The target is 2-hydroxy-3-keto-5-methylthiopentenyl-1-phosphate phosphatase from Syntrophus. Its binding site combines a hydrophobic patch, formed by strands and a helix near the C-terminus, with acidic loop residues and a basic N-terminal helix.

Target sequence: MSGRKSVDDRKKRNAKKMGRQKTLILCDFDGTTCSNDMGNTIMNRFAKGWQEIDRSYCANVIGSRLAYLQIQPLFRGTERGMVNYALEHEKLDPHFGSFYENCRDKGIDLKIVSDGLDFYISSILQKHGLEEIEFYANRIVFHNDAKVSLEFPSPRNGCDLCGTCKSTILDSHRESYDSIIYVGDSYSDVCPSQKADLVFAKPILSEKCRKRGKACIDYENFRDVAEYLSKMLETEESRKVELRPLRGVTG

The starting design is a 69-residue helical minibinder: GDEEAERRLERAQRALARAELYLAYLLVVGPANGVTPEEIRRAEQEVAAAEDRVERRLREVRRRERERQ

Predicted starting complex, target first:
């Protein structure tokens, strides 16, 4: 690592002088990267009775951090059992892997921000050969008596709406990237979407973004995201290559 | 100083990147969403203005580098 910063800094500086841009894509996991809600899937099997607490969350009486703390004592299961169940029921978007590879080839960074649990995100990514993708999520700690503890490594102080604050994570990347694109699906994505430069949205999020005047693109799966992103990048590149009147100038 | 000139350049580069992304969005998805030619023209003007700001900041950075030699 010691010589790496110097070389990388010079390359980035030269790229900026030539007009190259750094883009980050932040993706939600449940309902987005996975087409199904794995958090609900896990809790239905291993945290019986959780639905009563979730009703308070859905009615906006409490945030998801407080809901998780109330659900925590309902969990019963082992790490192996929960991982096996997650891997049996996950529905990763079939176009996500190729989308990620294409982003990497173009120098576009992609990270996952999730209010779900780290164990299933990590295990699902590993199953699909995507373990190098950085993600932020709530942490589960498994104990010997089939009980768990939940931890929240990325909270927002003074706010209990989410266990992992996606908006704060987006903000922490603002100075490292020229543009941040957000991909999401539902209510927990509204806050980060308002801070992103462009949003890909499924119907619930799309409606919320439109009411707020936020630029968004409707999508169904990551093939759509890939196609629109490619068209936009092509459009940017074509405008840079197109003839402007030659100014022989500069002088 | 020199660090402030670099920060001004970086801010100008981010503003250009965002303007370019927004223009690309309007061109790719705007027709289906009823975007007008005037909205596109305004976005094009914002890109041009951002390009001019980047050029000015870049000239300032280059001038300070020469002065240090």
């Amino acid at each position: 690592m010691s010589g790496r910063k110097s070389v990388d800094d010079r390359k980035k500086r030269n790229a900026k002088k030539m007009g190259r841009q750094k883009t980050l894509i932040l993706c939600d996991f449940d309902g987005t990267t996975c087409s199904n809600d794995m958090g609900n899937t896990i809790m239905n099997r291993f945290a019986k009775g959780w639905q009563e607490i979730d009703r308070s969350y859905c009615a906006n009486v409490i945030g998801s951090r407080l809901a998780y703390l109330q659900i925590q004592p309902l969990f019963r299961g082992t790490e192996r059992g929960m991982v096996n169940y997650a891997l049996e029921h996950e529905k990763l978007d079939p176009h996500f892997g190729s989308f990620y590879e294409n982003c990497r080839d173009k120098g576009i960074d992609l990270k996952i921000v999730s209010d779900g649990l780290d164990f299933y995100i990590s295990s699902i990514l590993q199953k699909h050969g995507l373990e190098e993708i950085e993600f932020y999520a709530n942490r589960i700690v498994f104990h010997n008596d089939a009980k768990v503890s939940l931890e929240f490594p990325s909270p927002r102080n003074g706010c209990d709406l989410c266990g992992t604050c996606k908006s704060t994570i987006l903000d922490s990347h603002r100075e490292s990237y020229d543009s941040i694109i957000y991909v999401g699906d539902s209510y927990s994505d509204v806050c980060p979407s308002q801070k992103a430069d462009l949003v890909f949205a499924k119907p619930i999020l799309s409606e919320k973004c439109r009411k707020r005047g936020k630029a968004c693109i409707d999508y169904e799966n990551f093939r759509d995201v890939a196609e629109y992103l490619s068209k936009m990048l092509e459009t940017e590149e074509s405008r840079k290559v197109e003839l402007r009147p030659l100014r022989g100038v500069t002088g | 100083g020199d660090e402030e000139a670099e920060r001004r350049l970086e801010r100008a580069q981010r503003a250009l990147a965002r303007a370019e992304l927004y223009l690309a969005y309007l061109l790719v998805v705007g027709p289906a969403n009823g975007v007008t030619p005037e909205e596109i023209r305004r976005a094009e003007q914002e890109v041009a203005a951002a390009e001019d700001r980047v050029e000015r900041r870049l000239r300032e950075v280059r001038r300070r580098e020469r002065e240090r030699q």

All structures here are predicted, and every binding outcome is computed from their interfaces rather than measured. Each mutant is made from the baseline, the best design so far, and compared with it. Mutations are always in the binder.

## Mutant 1: Gln13Val

Gln13, in the binder's first helix, rests against target Lys16 and hydrogen-bonds to its backbone. The binder is changed by Gln13Val, and what follows for predicted binding is severe impairment. No reliable complex emerges, perhaps because a valine side chain cannot supply that hydrogen bond. The starting design remains the baseline.

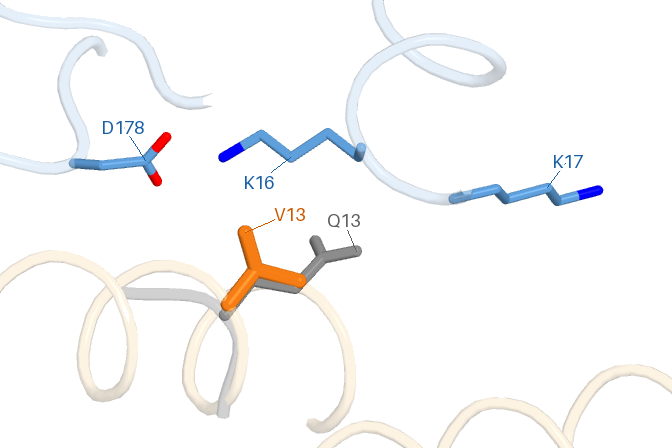
Gln13Val laid onto the baseline pose, with the old side chain gray, the new one orange, and target Lys16, Lys17 and Asp178 blue. Dashes in these pictures mark polar contacts in a single prediction; the discussion ignores those that don't recur across predictions.

## Mutant 2: Tyr25Lys

Tyr25, further along the first helix, lies across target Leu198, Ala215 and Ile217. There is reason to expect that Tyr25Lys makes binding much weaker. The mutant cannot be placed with confidence, probably because a flexible, charged side chain is a poor substitute for a ring on this hydrophobic surface. Tyrosine stays.

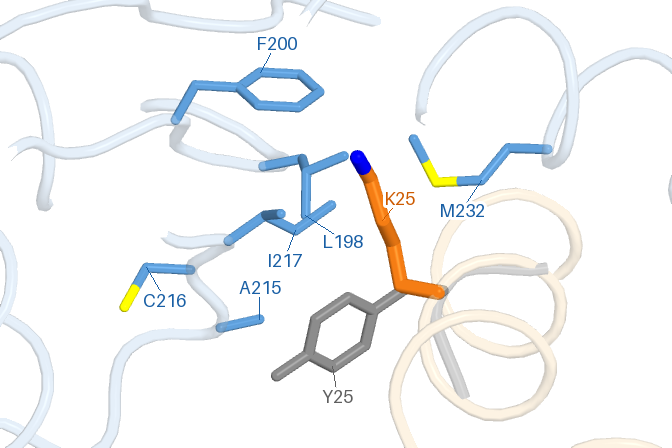
Tyr25Lys laid onto the baseline pose, near target Leu198, Ala215 and Ile217.

## Mutant 3: Glu44Met

Glu44, in the binder's second helix, forms a salt bridge with target Arg239. Under Glu44Met, predicted affinity goes down sharply. No convincing binding mode is found, which suggests that the charge pair helps position the binder. The mutation is dropped.

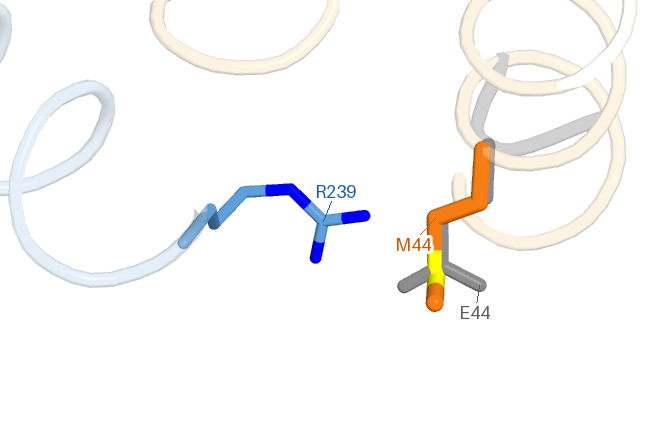
Glu44Met laid onto the baseline pose, beside target Arg239.

## Mutant 4: Val29Leu

Val29, late in the first helix, touches target Ile217 and Tyr228. Changing the binder by Val29Leu brings a large impairment in modelled binding. The complex becomes uncertain, and valine is kept. Both side chains are hydrophobic, so the trouble may lie in leucine's shape, which branches further from the backbone.

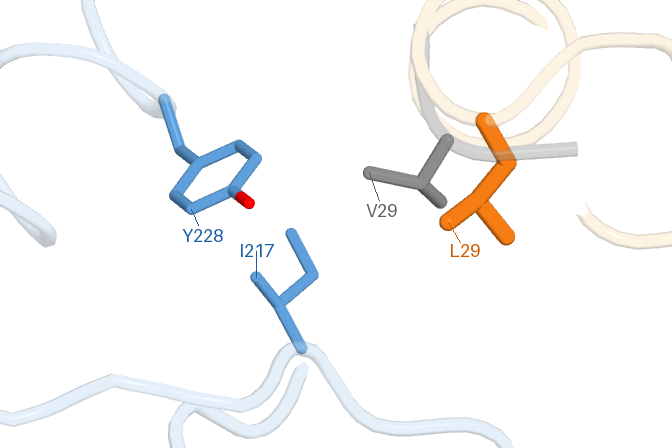
Val29Leu with target Ile217 and Tyr228.

## Mutant 5: Arg62Glu

Arg62, in the second helix, has no consistent contact with the target. Arg62Glu can be expected to make binding stronger. The new glutamate lies against target Arg13 and forms a salt bridge with it, while binder Gln13 stops packing against target Lys16. An acid plausibly suits this basic helix better than another arginine does. This mutant becomes the baseline.

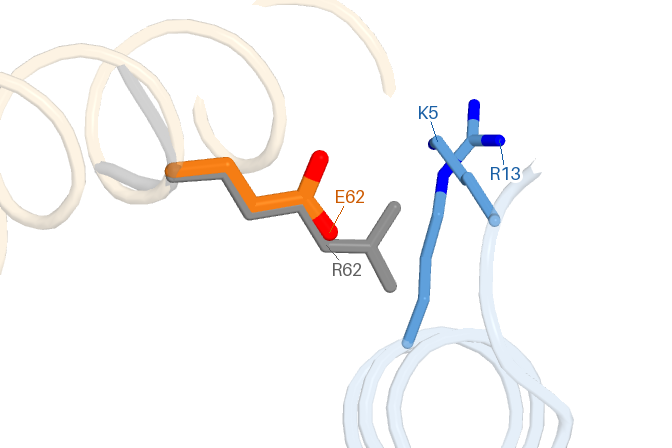
Arg62Glu with target Lys5 and Arg13, the old binder laid onto the new pose.

## Mutant 6: Gln13Ser/Tyr22Trp/Glu55Met/Glu62Arg

In the first helix, Gln13 hydrogen-bonds to the backbone of target Lys16, and Tyr22 touches target Ala215. In the second, Glu55 and Glu62 both pair with target Arg13. Under Gln13Ser/Tyr22Trp/Glu55Met/Glu62Arg, computed affinity falls steeply. There is no dependable pose to inspect. Undoing the previous gain probably contributes, but the four effects cannot be separated. The baseline stands.

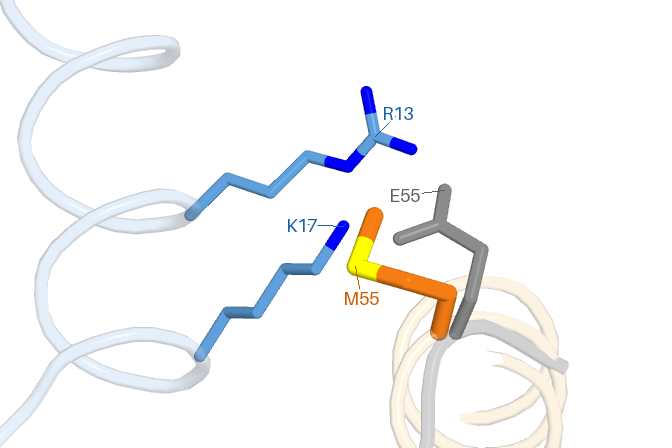
Glu55Met laid onto the baseline pose, near target Arg13 and Lys17.

## Mutant 7: Arg18Lys/Arg41Phe/Glu55Asp/Glu62Gln

Arg18, in the first helix, forms a salt bridge with target Asp197, close to the like-charged target Arg174. In the second helix, Arg41 has no regular partner, while Glu55 and Glu62 pair with target Arg13. The binder is changed by Arg18Lys/Arg41Phe/Glu55Asp/Glu62Gln, and the predicted result is severe impairment. The mutant finds no clear placement and is discarded. Altering three salt bridges at once is a likely cause, though no single mutation can be blamed.

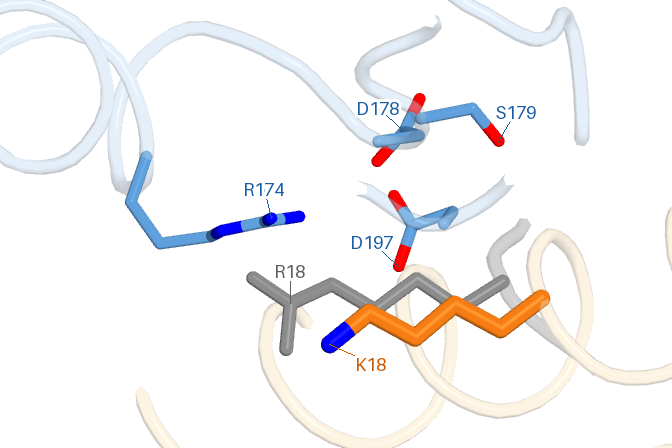
Arg18Lys with target Arg174, Asp178, Ser179 and Asp197.

## Mutant 8: Ala17Ser

Ala17, in the first helix, sits against target Gln21 and Asp178. There is reason to expect that Ala17Ser weakens binding greatly. No trustworthy complex is obtained. The added hydroxyl may be hard to accommodate in a close fit, and serine also favors helices less than alanine does. Alanine stays.

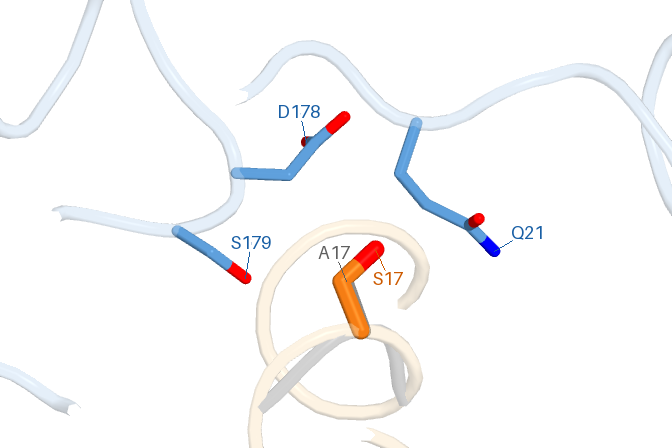
Ala17Ser laid onto the baseline pose, near target Gln21, Asp178 and Ser179.

## Mutant 9: Arg59Glu

Arg59, in the second helix, lies near target Arg13. Under Arg59Glu, predicted affinity goes up. Glu59 only grazes that arginine, so the gain probably comes from relieving repulsion between positive charges. Elsewhere, binder Gln13 now touches target Gly19, and binder Arg14 approaches target Arg20. Binder Ala17 loses its contacts, and binder Glu20 loses a hydrogen bond to target Gln21. The baseline now carries Arg59Glu/Arg62Glu.

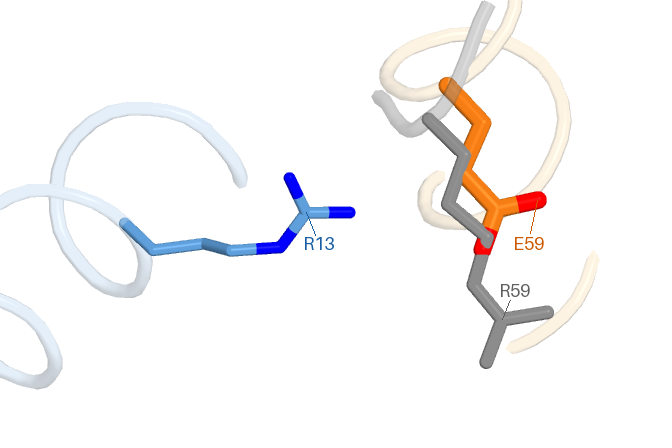
Arg59Glu with target Arg13.

## Mutant 10: Glu20Arg/Val29Met/Asn33Ser/Glu55Leu

In the first helix, Glu20 only brushes target Met18, Gln21, Glu236 and Lys240, while Val29 touches target Ile217 and Tyr228. Asn33, in a binder loop, has no lasting contact, and second-helix Glu55 pairs with target Arg13 and Lys17. The binder is changed by Glu20Arg/Val29Met/Asn33Ser/Glu55Leu. What follows for modelled binding is enhancement, and all four mutations enter the baseline.

The binder shifts on the target. Its Arg20 hydrogen-bonds to the backbone of target Met18 and lies along target Glu236 and Lys240, despite the lysine's like charge. Leu55 also meets target Met18, Met29 keeps only target Ile217, and Ser33 remains unengaged. Binder Ala17 regains target Asp178, Leu21 reaches target Asp197, and Glu44 recovers a lapsed salt bridge with target Arg239, while Gln13 lets go of target Lys16 and Gly19. Engaging the target's methionine may explain the gain, but no mutation is tested alone.

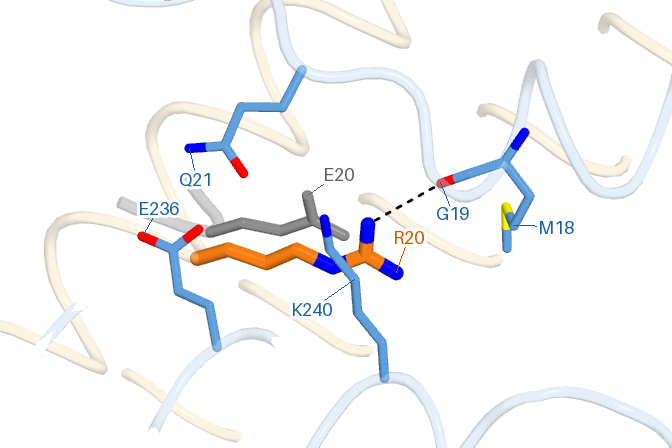
Glu20Arg with target Met18, Gly19, Gln21, Glu236 and Lys240.

## Mutant 11: Arg18Met

First-helix Arg18, still near target Arg174, pairs with target Asp197 and hydrogen-bonds to the backbone of target Asp178. Arg18Met is expected to make binding much weaker. Methionine still touches Asp197 but makes neither polar interaction, which suggests that these outweigh any repulsion from Arg174. Binder Arg20 also loses its hydrogen bond, and target Glu236 trades contact with binder Ala24 for a backbone hydrogen bond with binder Leu21. Arginine is retained.

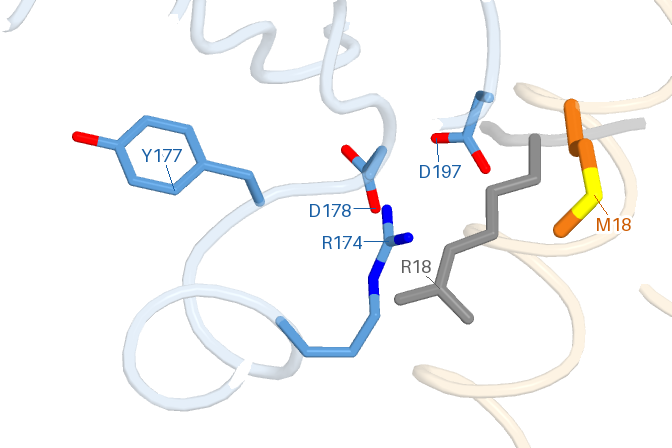
Arg18Met with target Arg174, Tyr177, Asp178 and Asp197.

## Mutant 12: Glu6Leu

Glu6, early in the first helix, makes no persistent target contact. Under Glu6Leu, predicted affinity holds roughly steady. Leucine makes none either, which probably explains the indifference, although binder Leu55 loses touch with target Met18 and binder Glu62 loses a hydrogen bond to target Asn14. The mutation is not carried forward.

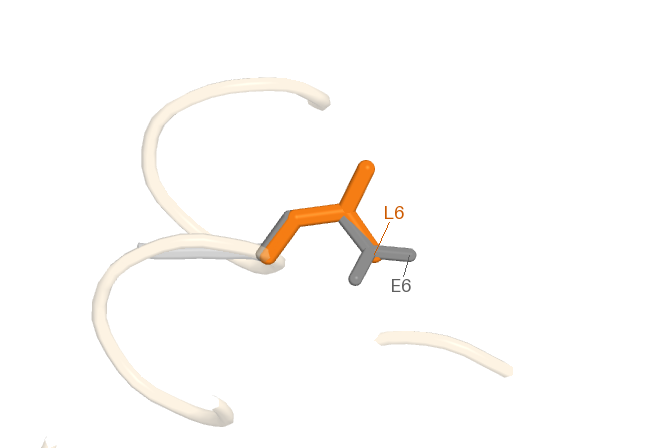
Glu6Leu, the old binder laid onto the new pose, with no target residue close enough to draw.

## Mutant 13: Leu23Asp/Met29Lys/Glu51Trp/Arg66Glu

In the first helix, Leu23 touches target Arg239 and Met29 touches target Ile217. In the second, Glu51 lies against target Met18 and Leu243, while Arg66 has no stable partner. Changing the binder by Leu23Asp/Met29Lys/Glu51Trp/Arg66Glu leads to a large impairment in computed binding. The pose is unresolved, and the baseline is unchanged. A charge beside Ile217 or crowding by tryptophan could be responsible, but neither is isolated.

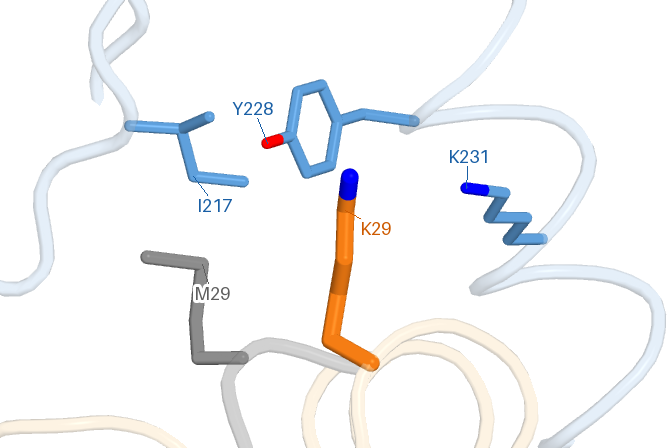
Met29Lys laid onto the baseline pose, near target Ile217, Tyr228 and Lys231.

## Mutant 14: Glu10Asp/Leu16Met/Val28Ala/Glu44Ile

In the first helix, Glu10 has no regular contact, Leu16 skims target Met18, and Val28 nestles among target Tyr228, Lys231 and Met232. Second-helix Glu44 pairs with target Arg239. There is reason to expect that Glu10Asp/Leu16Met/Val28Ala/Glu44Ile makes binding far weaker. No credible complex results, and the set is dropped. Losing the acid at position 44 echoes Glu44Met, and shrinking Val28 may leave a gap, though their shares are unknown.

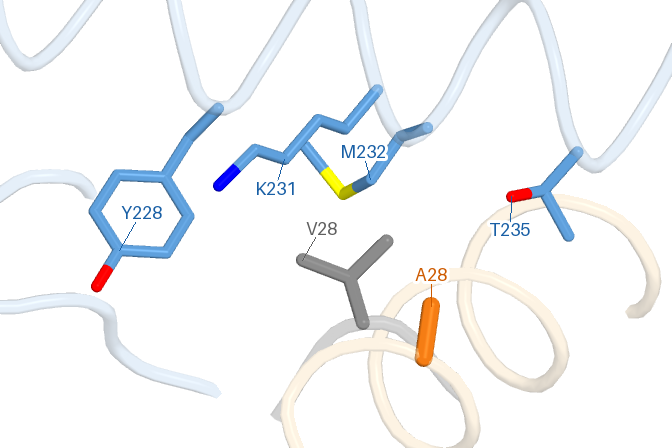
Val28Ala laid onto the baseline pose, near target Tyr228, Lys231, Met232 and Thr235.

## Mutant 15: Arg14His/Tyr25Asn/Leu27Gln/Leu58Ser

In the first helix, Arg14 touches target Tyr177 and Asp178, and Leu27 touches target Thr235 and Arg239. Tyr25 covers the hydrophobic patch and hydrogen-bonds to the backbone of target Cys216. Second-helix Leu58 rests on target Asn14 and Lys17. Under Arg14His/Tyr25Asn/Leu27Gln/Leu58Ser, modelled affinity drops heavily. The mutant has no well-defined pose and is set aside. Losing so much nonpolar surface is a plausible reason, consistent with Tyr25Lys.

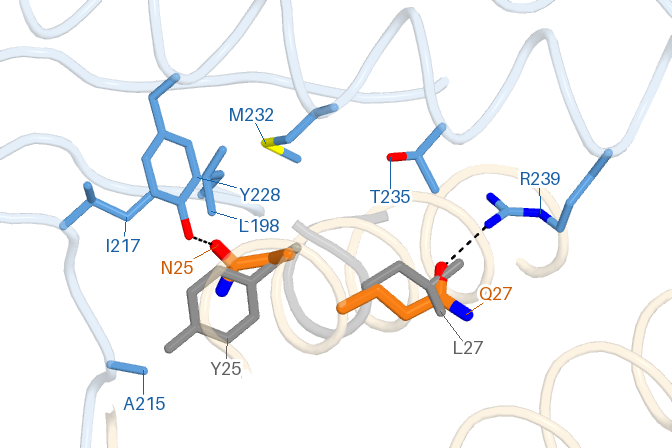
Tyr25Asn and Leu27Gln with target Leu198, Ala215, Ile217, Thr235 and Arg239.

## The resulting design and its lessons

The best design is mutant 10, which carries Glu20Arg/Val29Met/Asn33Ser/Glu55Leu/Arg59Glu/Arg62Glu and has a confidently modelled interface. It is predicted to bind far better than the starting design.

Final sequence: GDEEAERRLERAQRALARARLYLAYLLVMGPASGVTPEEIRRAEQEVAAAEDRVLRRLEEVERRERERQ

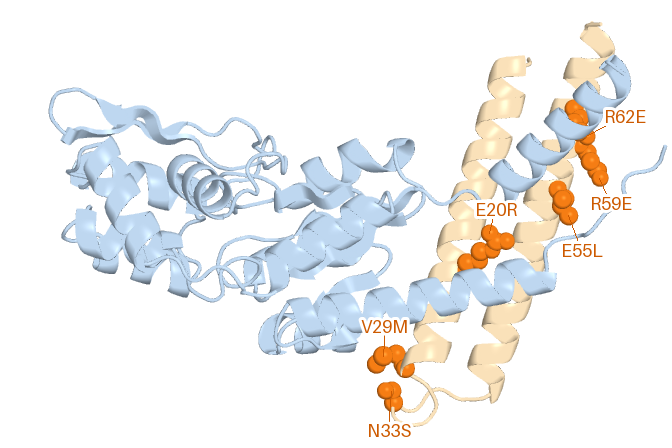
The whole final complex, with the target pale blue, the binder pale orange, and side chains that differ from the start as orange spheres.

The predictions favor a first helix whose Leu21, Tyr22, Ala24, Tyr25, Leu27 and Val28 present a largely nonpolar face to the patch around target Leu198, Ala215, Ile217 and Met232. Position 29 seems sensitive to shape or context, since leucine alone fares badly while methionine is tolerated alongside other mutations. Beside this face, they favor a small alanine at 17 and polar anchors: Gln13 for the target backbone, Arg18 for target Asp178 and Asp197, and Glu44 for target Arg239.

Facing the target's basic N-terminal helix, they favor glutamate over arginine at binder positions 59 and 62. Overall charge may matter more than any one pair, because in the final complex binder Glu65 bridges to target Arg13 while Glu62 meets target Arg10 and Asn14. Binder Arg20 and Leu55 appear to suit target Met18, though they are supported only as part of a group. The changes to avoid, on these predictions, are putting charged or small polar side chains on the hydrophobic patch, swapping the polar anchors for nonpolar residues, and pointing positive charge at target Arg13.